A nanobody against an archaeal lipoate–protein ligase

The target was a lipoate–protein ligase from a Thorarchaeota archaeon, possibly a single domain of it.

Target sequence: MRHNAVEFPEVGIVHKSSYKVPGGKLIKVSLEVEDRQISRILITGDFFIHPESTLPEIEENLIGCTLDKDEITEVIQSSLDARNAYPVGFTASDMAHAILKAFD

Starting nanobody, numbered sequentially rather than by an antibody scheme: EVQLQESGGGLVQAGGSLRLSCAASGSISGISVLGWYRQAPGKQREVVAVIFRNGTKIYVDSVKGRFTISRDNAKNTVYLQMNSLKPEDTAVYYCNVRYYRDEDYDEWGKGTLVTVSS

Backbone model:
């Protein structure tokens, strides 16, 4: 769980979502897009990932992704796998859904 | 359907370097994820590094800062530069390709043995 609100200066259009995973936790997303690719992203909520450093890595690895659910899901899943991470309250697919929900 | 052939494995002393190559029999430009995996004796195959079509690279913690994955679409080849090798890096290294939209589509190489002596 990310503890404090991280600054997300709004330089351009910011897309936002709030998604309660059925049976899980709340995921909030703020992101910007350039050239049809994610250029900045902040993911917060009341979920948990161990080790906690996995979440900033997920955010970093998402930079440059297109707005494709399968691509985003695979990046998130690969980030979790690389850390042998333990997420609580969501799946990679749930987080990808939350990200794309910002464009509904 | 793409066939994969790894090369570049061998015996190296701890602290040394190797570069693995994975040559694909066809175009890799449509392939979503290219990766290197390894399997040590008695262990399950684990991810080492993956590279996505958009250039995103992901590494397992134990190799971060030491290994670099790259791809050359013109040569239909993916590489793994392995520096500062340790005995725990000893394994058979496999190349893998996947498409995002077809989770049942996996293609694996035959593997190349890397042995790191102390």
């Amino acid at each position: 769980m990310r503890h404090n609100a991280v600054e997300f200066p709004e330089v351009g259009i910011v897309h936002k979502s709030s998604y309660k995973v059925p049976g899980g936790k709340l995921i909030k997303v703020s992101l910007e897009v350039e050239d049809r690719q994610i250029s900045r992203i902040l993911i917060t909520g009341d979920f948990f990932i161990h080790p906690e450093s996995t979440l900033p890595e997920i955010e970093e690895n998402l930079i440059g992704c297109t707005l494709d659910k399968d691509e985003i899901t695979e990046v998130i899943q690969s980030s979790l796998d690389a850390r042998n991470a333990y997420p609580v309250g969501f799946t990679a697919s749930d987080m990808a859904h939350a990200i794309l929900k910002a464009f509904d | 359907e793409v066939q994969l052939q790894e090369s570049g494995g061998g015996l190296v002393q701890a602290g040394g370097s190797l570069r693995l190559s994975c040559a694909a029999s066809g175009s890799i430009s449509g392939i979503s994820v290219l990766g290197w995996y390894r399997q040590a004796p008695g262990k399950q195959r684990e991810v080492v590094a993956v590279i996505f079509r958009n250039g995103t690279k992901i590494y397992v913690d134990s190799v971060k800062g030491r290994f670099t994955i790259s791809r050359d679409n013109a040569k239909n080849t993916v590489y793994l530069q392995m520096n500062s090798l340790k005995p725990e890096d000893t394994a058979v290294y496999y190349c893998n390709v996947r498409y995002y939209r077809d989770e049942d589509y996996d293609e694996w190489g035959k593997g190349t043995l890397v042995t790191v002596s102390s």

All structures and outcomes here reflect a model's prediction of the interface, and none was measured in a laboratory.

The first mutant, N54S/T56D in CDR2, fell below the starting design in predicted affinity. The binder's Asn54 had hydrogen-bonded to the target's Glu71 and Gly64 backbone, and Thr56 to the backbone of target Asn61. The mutant had no reliable pose. A new carboxylate may have been unwelcome on this acidic surface.

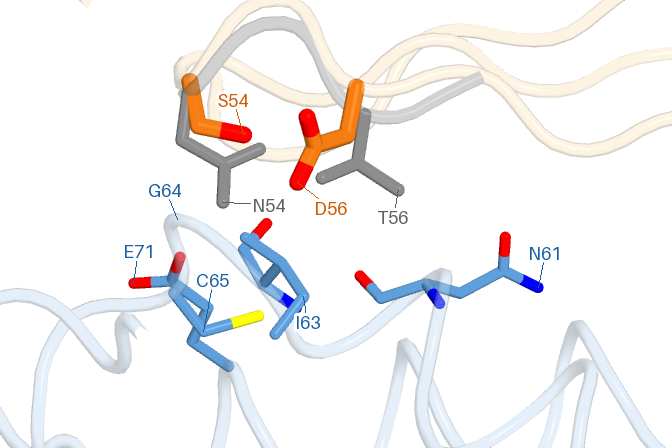
N54S/T56D laid onto the starting pose near target Asn61, Gly64 and Glu71, with old side chains gray, new ones orange and target residues blue. Dashes in these pictures mark polar contacts in a single prediction; the text follows the consensus of the predictions, so the two can differ.

With V50S/N54L/Y100K, predicted affinity fell, and the binder could not be placed with confidence. Leucine could not reproduce Asn54's side-chain hydrogen bonding, and lysine replaced a CDR3 ring that had rested on the target's Asp70, Glu71 and Glu74. Val50 had only grazed target Ser78. A complementary charge was evidently not enough to offset these changes.

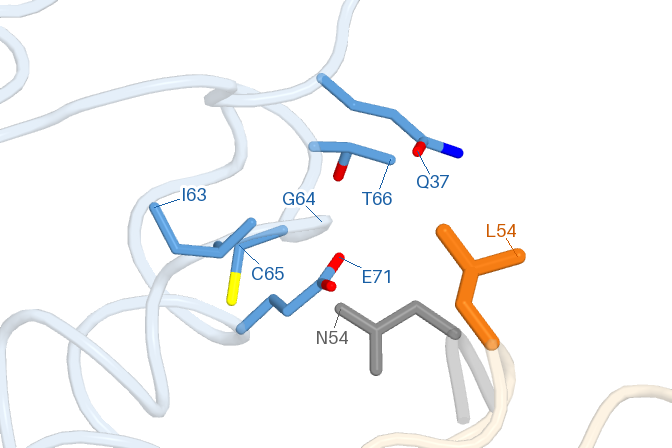
N54L laid onto the starting pose near target Gly64, Cys65 and Glu71.

Y59W/Y100H/R101N lowered predicted affinity and left the pose uncertain. The binder's Tyr59 had bonded to target Arg83 through its backbone, which tryptophan retains, and Arg101 had only brushed target Asp70. The smaller, more polar ring at 100 was therefore a plausible cause, though not an isolated one.

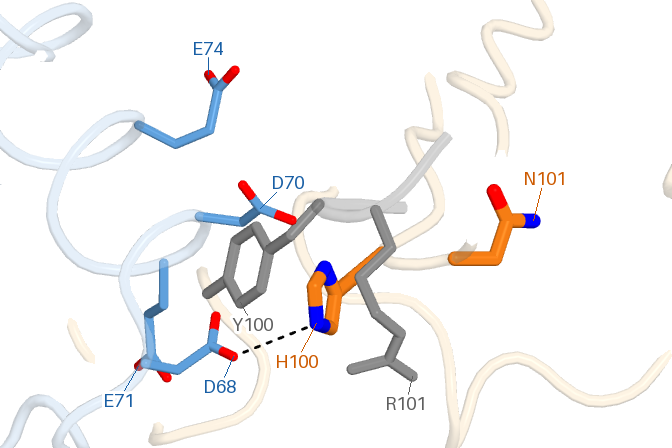
Y100H/R101N beside target Asp70, Glu71 and Glu74.

Predicted affinity dropped for V33S/F52L. The binder's Phe52 had lain against the target's Glu74 and Val75, with Val33 of CDR1 just reaching Glu74. No dependable pose emerged, perhaps because both mutations took nonpolar surface away from the same patch of helix.

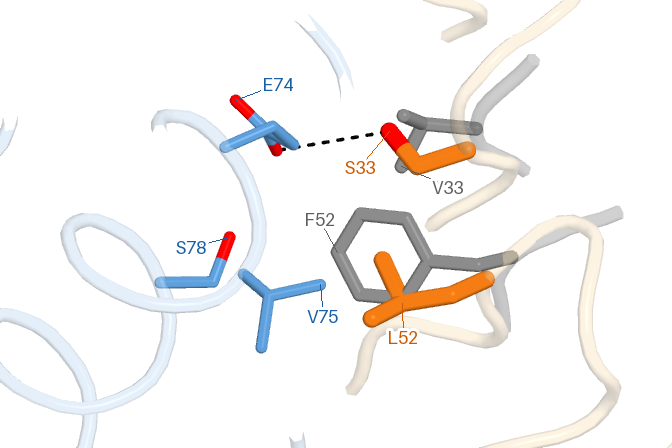
V33S/F52L with target Glu74, Val75 and Ser78.

F52I/Y59T left predicted affinity about level, and the starting design remained the current lead. The binder shifted: Ile52 met target Ser78 instead of Glu74 and Val75, and Thr59 made no lasting contact. Arg53 took over from Arg98 as the salt-bridge partner of target Glu74. New contacts apparently balanced those lost.

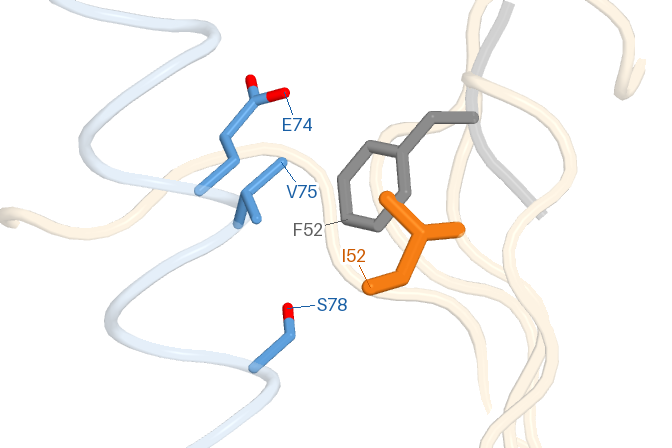
F52I with target Glu74, Val75 and Ser78.

The single CDR2 mutation I58W brought predicted affinity down. The binder's Ile58 had nestled against the target's Asn61, Ser78 and Ser79, whereas tryptophan gave no credible pose. The indole was probably too large for this space.

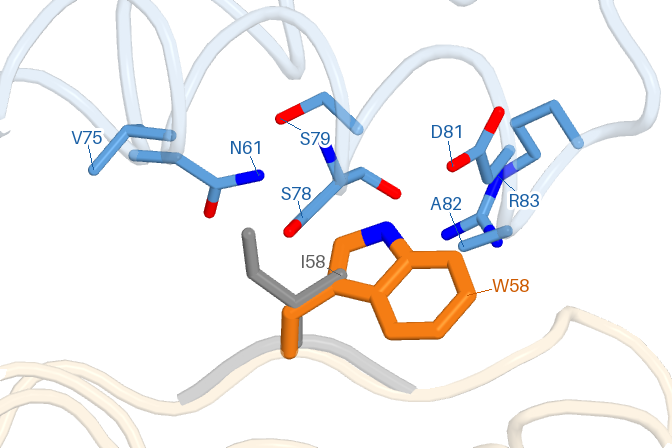
I58W laid onto the starting pose among target Asn61, Val75, Ser78 and Ser79.

For I58H, predicted affinity fell and the pose was again unresolved. Histidine is much smaller than tryptophan, so bulk was unlikely to be the whole explanation. Together the two mutants suggested that the site suited a branched aliphatic side chain better than a flat ring.

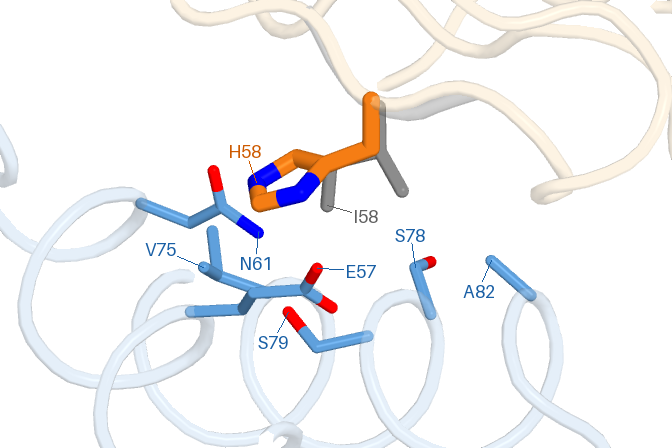
I58H laid onto the starting pose near target Asn61, Ser78 and Ser79.

R98V/Y100H, in CDR3, reduced predicted affinity and yielded no trustworthy pose. Valine could not keep Arg98's salt bridge to target Glu74, and histidine offered the adjoining helix less surface than tyrosine had. Either loss could have mattered.

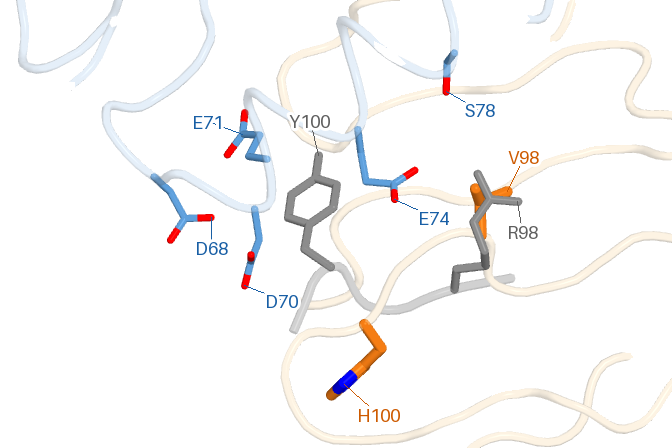
R98V/Y100H facing target Asp70, Glu71 and Glu74.

With V33I/R101G, predicted affinity rose sharply, and this mutant became the current lead. Where the binder's Val33 had scarcely reached target Glu74, Ile33 packed against both Glu74 and Val75. Gly101 gave up only a marginal contact with target Asp70, and framework Val47 settled against target Ala82. Better filling at 33 was the most visible explanation, although glycine may also have helped by freeing the CDR3 backbone.

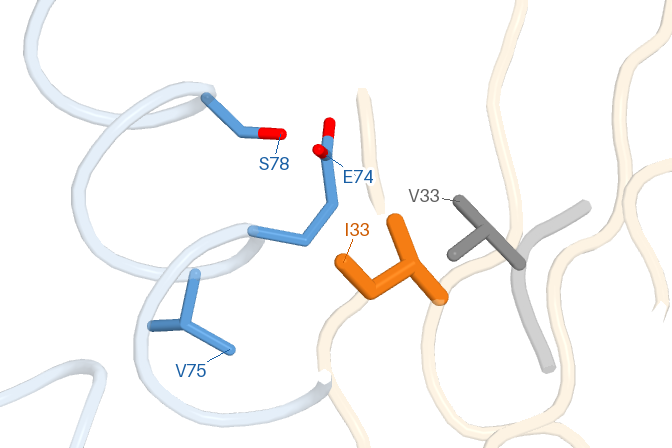
V33I beside target Glu74, Val75 and Ser78.

Against this new lead, S32N/N54S/Y100F lowered predicted affinity. The binder's Asn32 largely lost the contact that Ser32 had made with target Glu71, and Arg53's salt bridge to that glutamate disappeared. Ser54 touched target Gly64 but lacked the hydrogen bonds that Asn54 had by then formed with the backbone of target Glu60 and Ile63. Phe100 kept tyrosine's contacts, so the cost seemed to lie elsewhere.

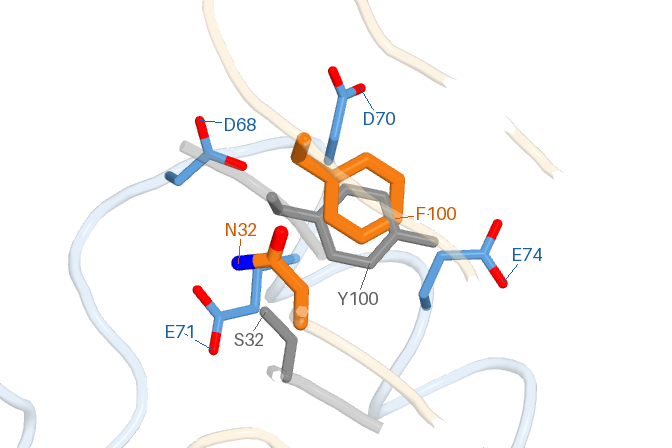
S32N/Y100F near target Asp70, Glu71 and Glu74.

N54S/K57I/Y100L raised predicted affinity and became the current lead. The binder's Ser54 again gave up asparagine's hydrogen bonds, position 57 made no stable contact before or after, and Leu100 covered target Asp70 and Glu74 but no longer Glu71. These local changes did not explain the gain. Elsewhere, the binder's Thr56 and Asp61 gained hydrogen bonds to the backbone of target Asn61 and Ala82, respectively, hinting at better overall seating.

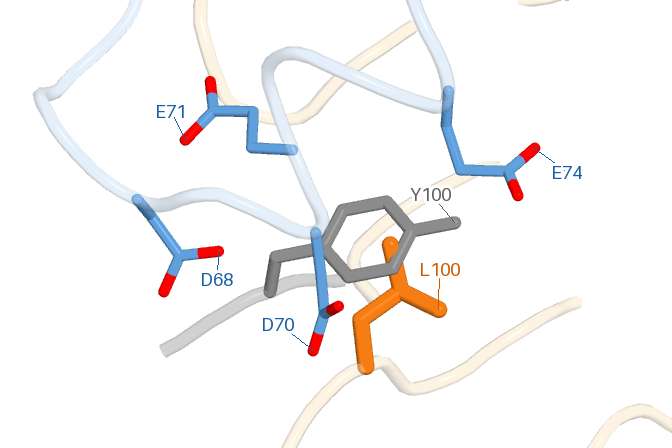
Y100L against target Asp70, Glu71 and Glu74.

Predicted affinity climbed with T56I, which was carried forward into the current lead. The binder's Thr56 had hydrogen-bonded to the backbone of target Asn61; isoleucine instead packed on target Cys65. Ser54 gained a hydrogen bond to target Glu71 and Ile58 reached target Val75, although Arg53 lost its salt bridge to Glu71. As the only mutation, T56I earned the credit, and nonpolar packing appeared to be worth more here than threonine's hydrogen bond.

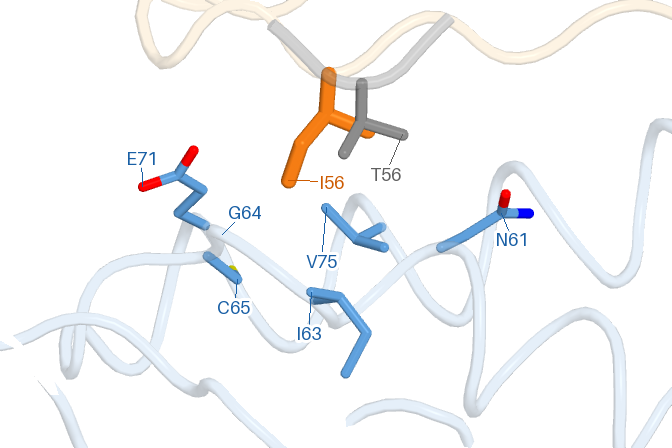
T56I near target Asn61, Cys65 and Val75.

F52N/I56N sent predicted affinity down steeply. The binder's Asn52 kept target Glu74 but lost Val75, while Asn56 left target Cys65 for Val75. The pose shifted, costing Ser54 its hydrogen bond and framework Val60 and Asp61 their packing on target Ala82 and Arg83. Amides were probably poor substitutes on this nonpolar patch, and a new salt bridge from Arg98 to target Asp81 did not compensate.

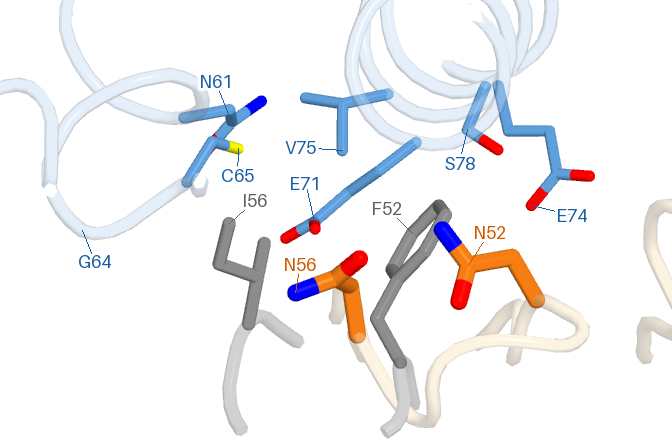
F52N/I56N with target Cys65, Glu74 and Val75.

A large fall in predicted affinity followed I33N/V50L/S54N. The binder's Asn33 barely reached target Glu74, which Ile33 had packed against, and Leu50 touched target Ser78 no better than valine. Asn54 lay on target Gly64 without serine's bond to Glu71, and Ile58 lost target Val75. Since earlier leads had carried Asn54, the polar residue at 33 was the likelier culprit, though this remained an inference.

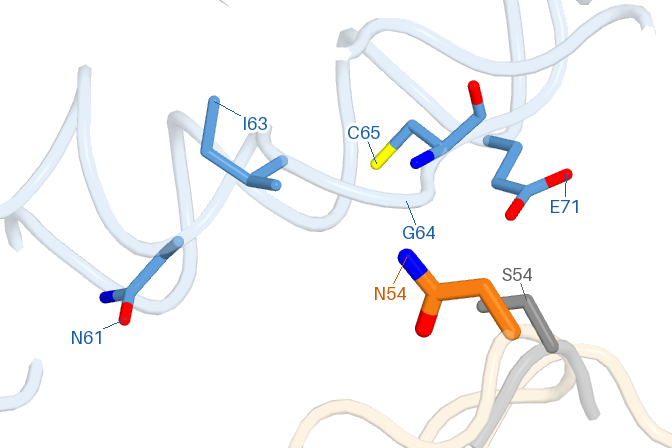
S54N near target Gly64, Cys65 and Glu71.

G30S made no appreciable difference to predicted affinity and was not adopted. Neither glycine nor serine at this CDR1 position made steady contact with the target.

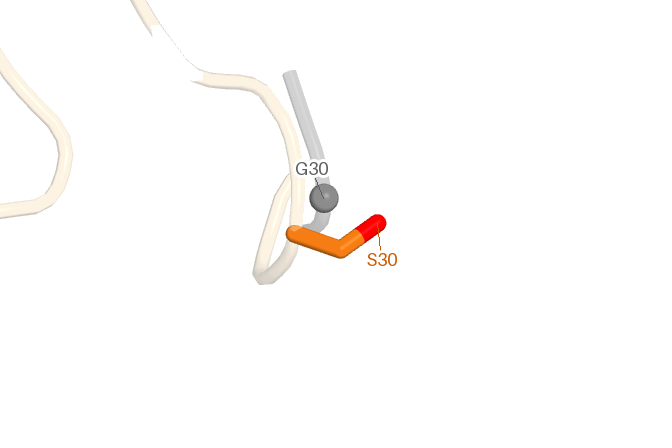
G30S, with no target residue close enough to be drawn.

Under F52P/S54W/I56K, predicted affinity fell heavily and no convincing pose remained. The mutations removed the binder side chains that had engaged the target's Val75, Glu71 and Cys65. Proline may also have distorted CDR2, tryptophan crowded the target loop, and lysine brought charge to a nonpolar contact.

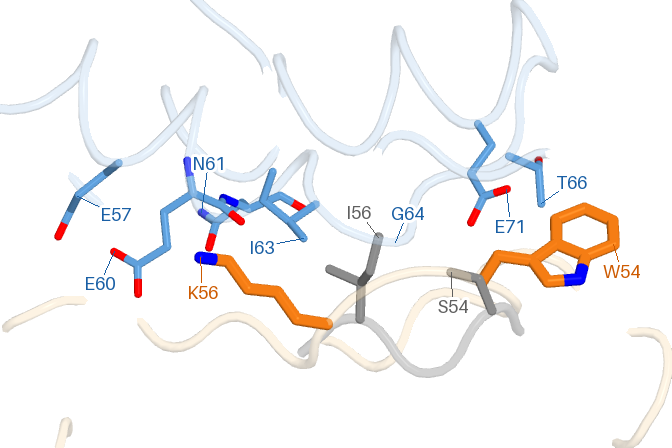
S54W/I56K laid onto the current lead's pose near target Asn61, Gly64 and Glu71.

I33Y/Y59R cut predicted affinity severely. The binder's Tyr33 still packed on target Glu74, and Arg59, like tyrosine before it, only skimmed target Ala82. Asp61 lost its packing on target Arg83, but the contacts did little to explain so large a fall.

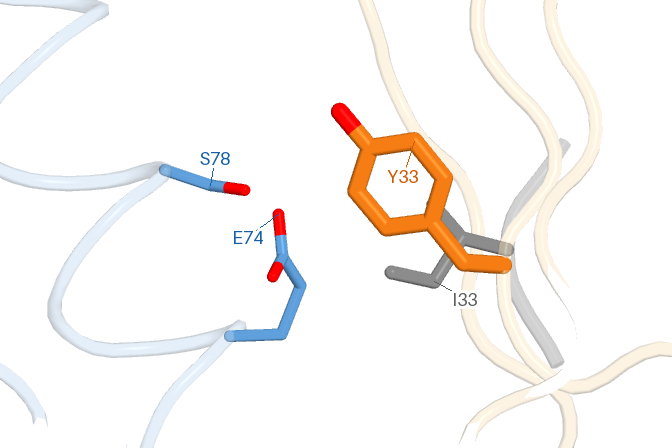
I33Y beside target Glu74 and Ser78.

Predicted affinity also fell far with I33R/F52N/S54H, which had no well-defined pose. The binder's Ile33 and Phe52 had both rested on target Glu74, and Ser54 had bonded to target Glu71. Arginine might have paired with a glutamate, but any such benefit was apparently outweighed by lost packing or crowding at 54.

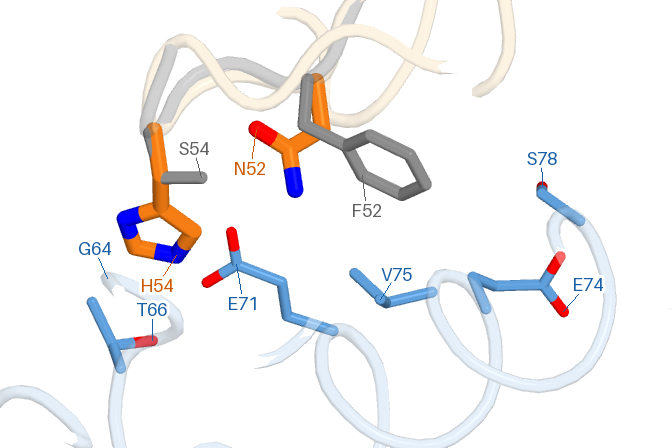
F52N/S54H laid onto the current lead's pose near target Glu71, Glu74 and Val75.

The best design overall was the lead established by T56I, carrying V33I/N54S/T56I/K57I/Y100L/R101G. Its predicted affinity was far above that of the start, and its interface was modelled with confidence.

Final sequence: EVQLQESGGGLVQAGGSLRLSCAASGSISGISILGWYRQAPGKQREVVAVIFRSGIIIYVDSVKGRFTISRDNAKNTVYLQMNSLKPEDTAVYYCNVRYLGDEDYDEWGKGTLVTVSS

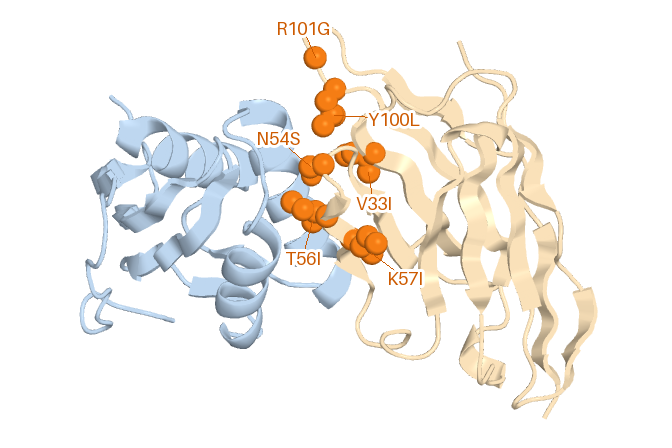
The final complex, with the target pale blue, the binder pale orange and side chains that differ from the start as orange spheres.

For this target, the predictions favored nonpolar packing despite the many acidic residues. The binder's Ile33, Phe52 and Leu100 covered the target helix at Asp70, Glu74 and Val75, Ile56 met target Cys65, and Ile58 lay against target Asn61, Val75 and Ser78. The clearest evidence, from single mutations, was for isoleucine at 56 and 58. Polar contacts completed the interface: a small hydrogen-bonding Ser54 at target Glu71, and salt bridges from the binder's Arg98, Lys64 and Asp61 to the target's Glu74, Glu57 and Arg83, respectively. Framework Val47 and Val60 added packing on target Ala82.

The predictions disfavored rings at binder position 58. Less certainly, because these mutations came in combinations, they disfavored polar or bulky replacements at 33, asparagine or proline at 52, large side chains at 54, charges or amides at 56, and lysine or histidine at 100.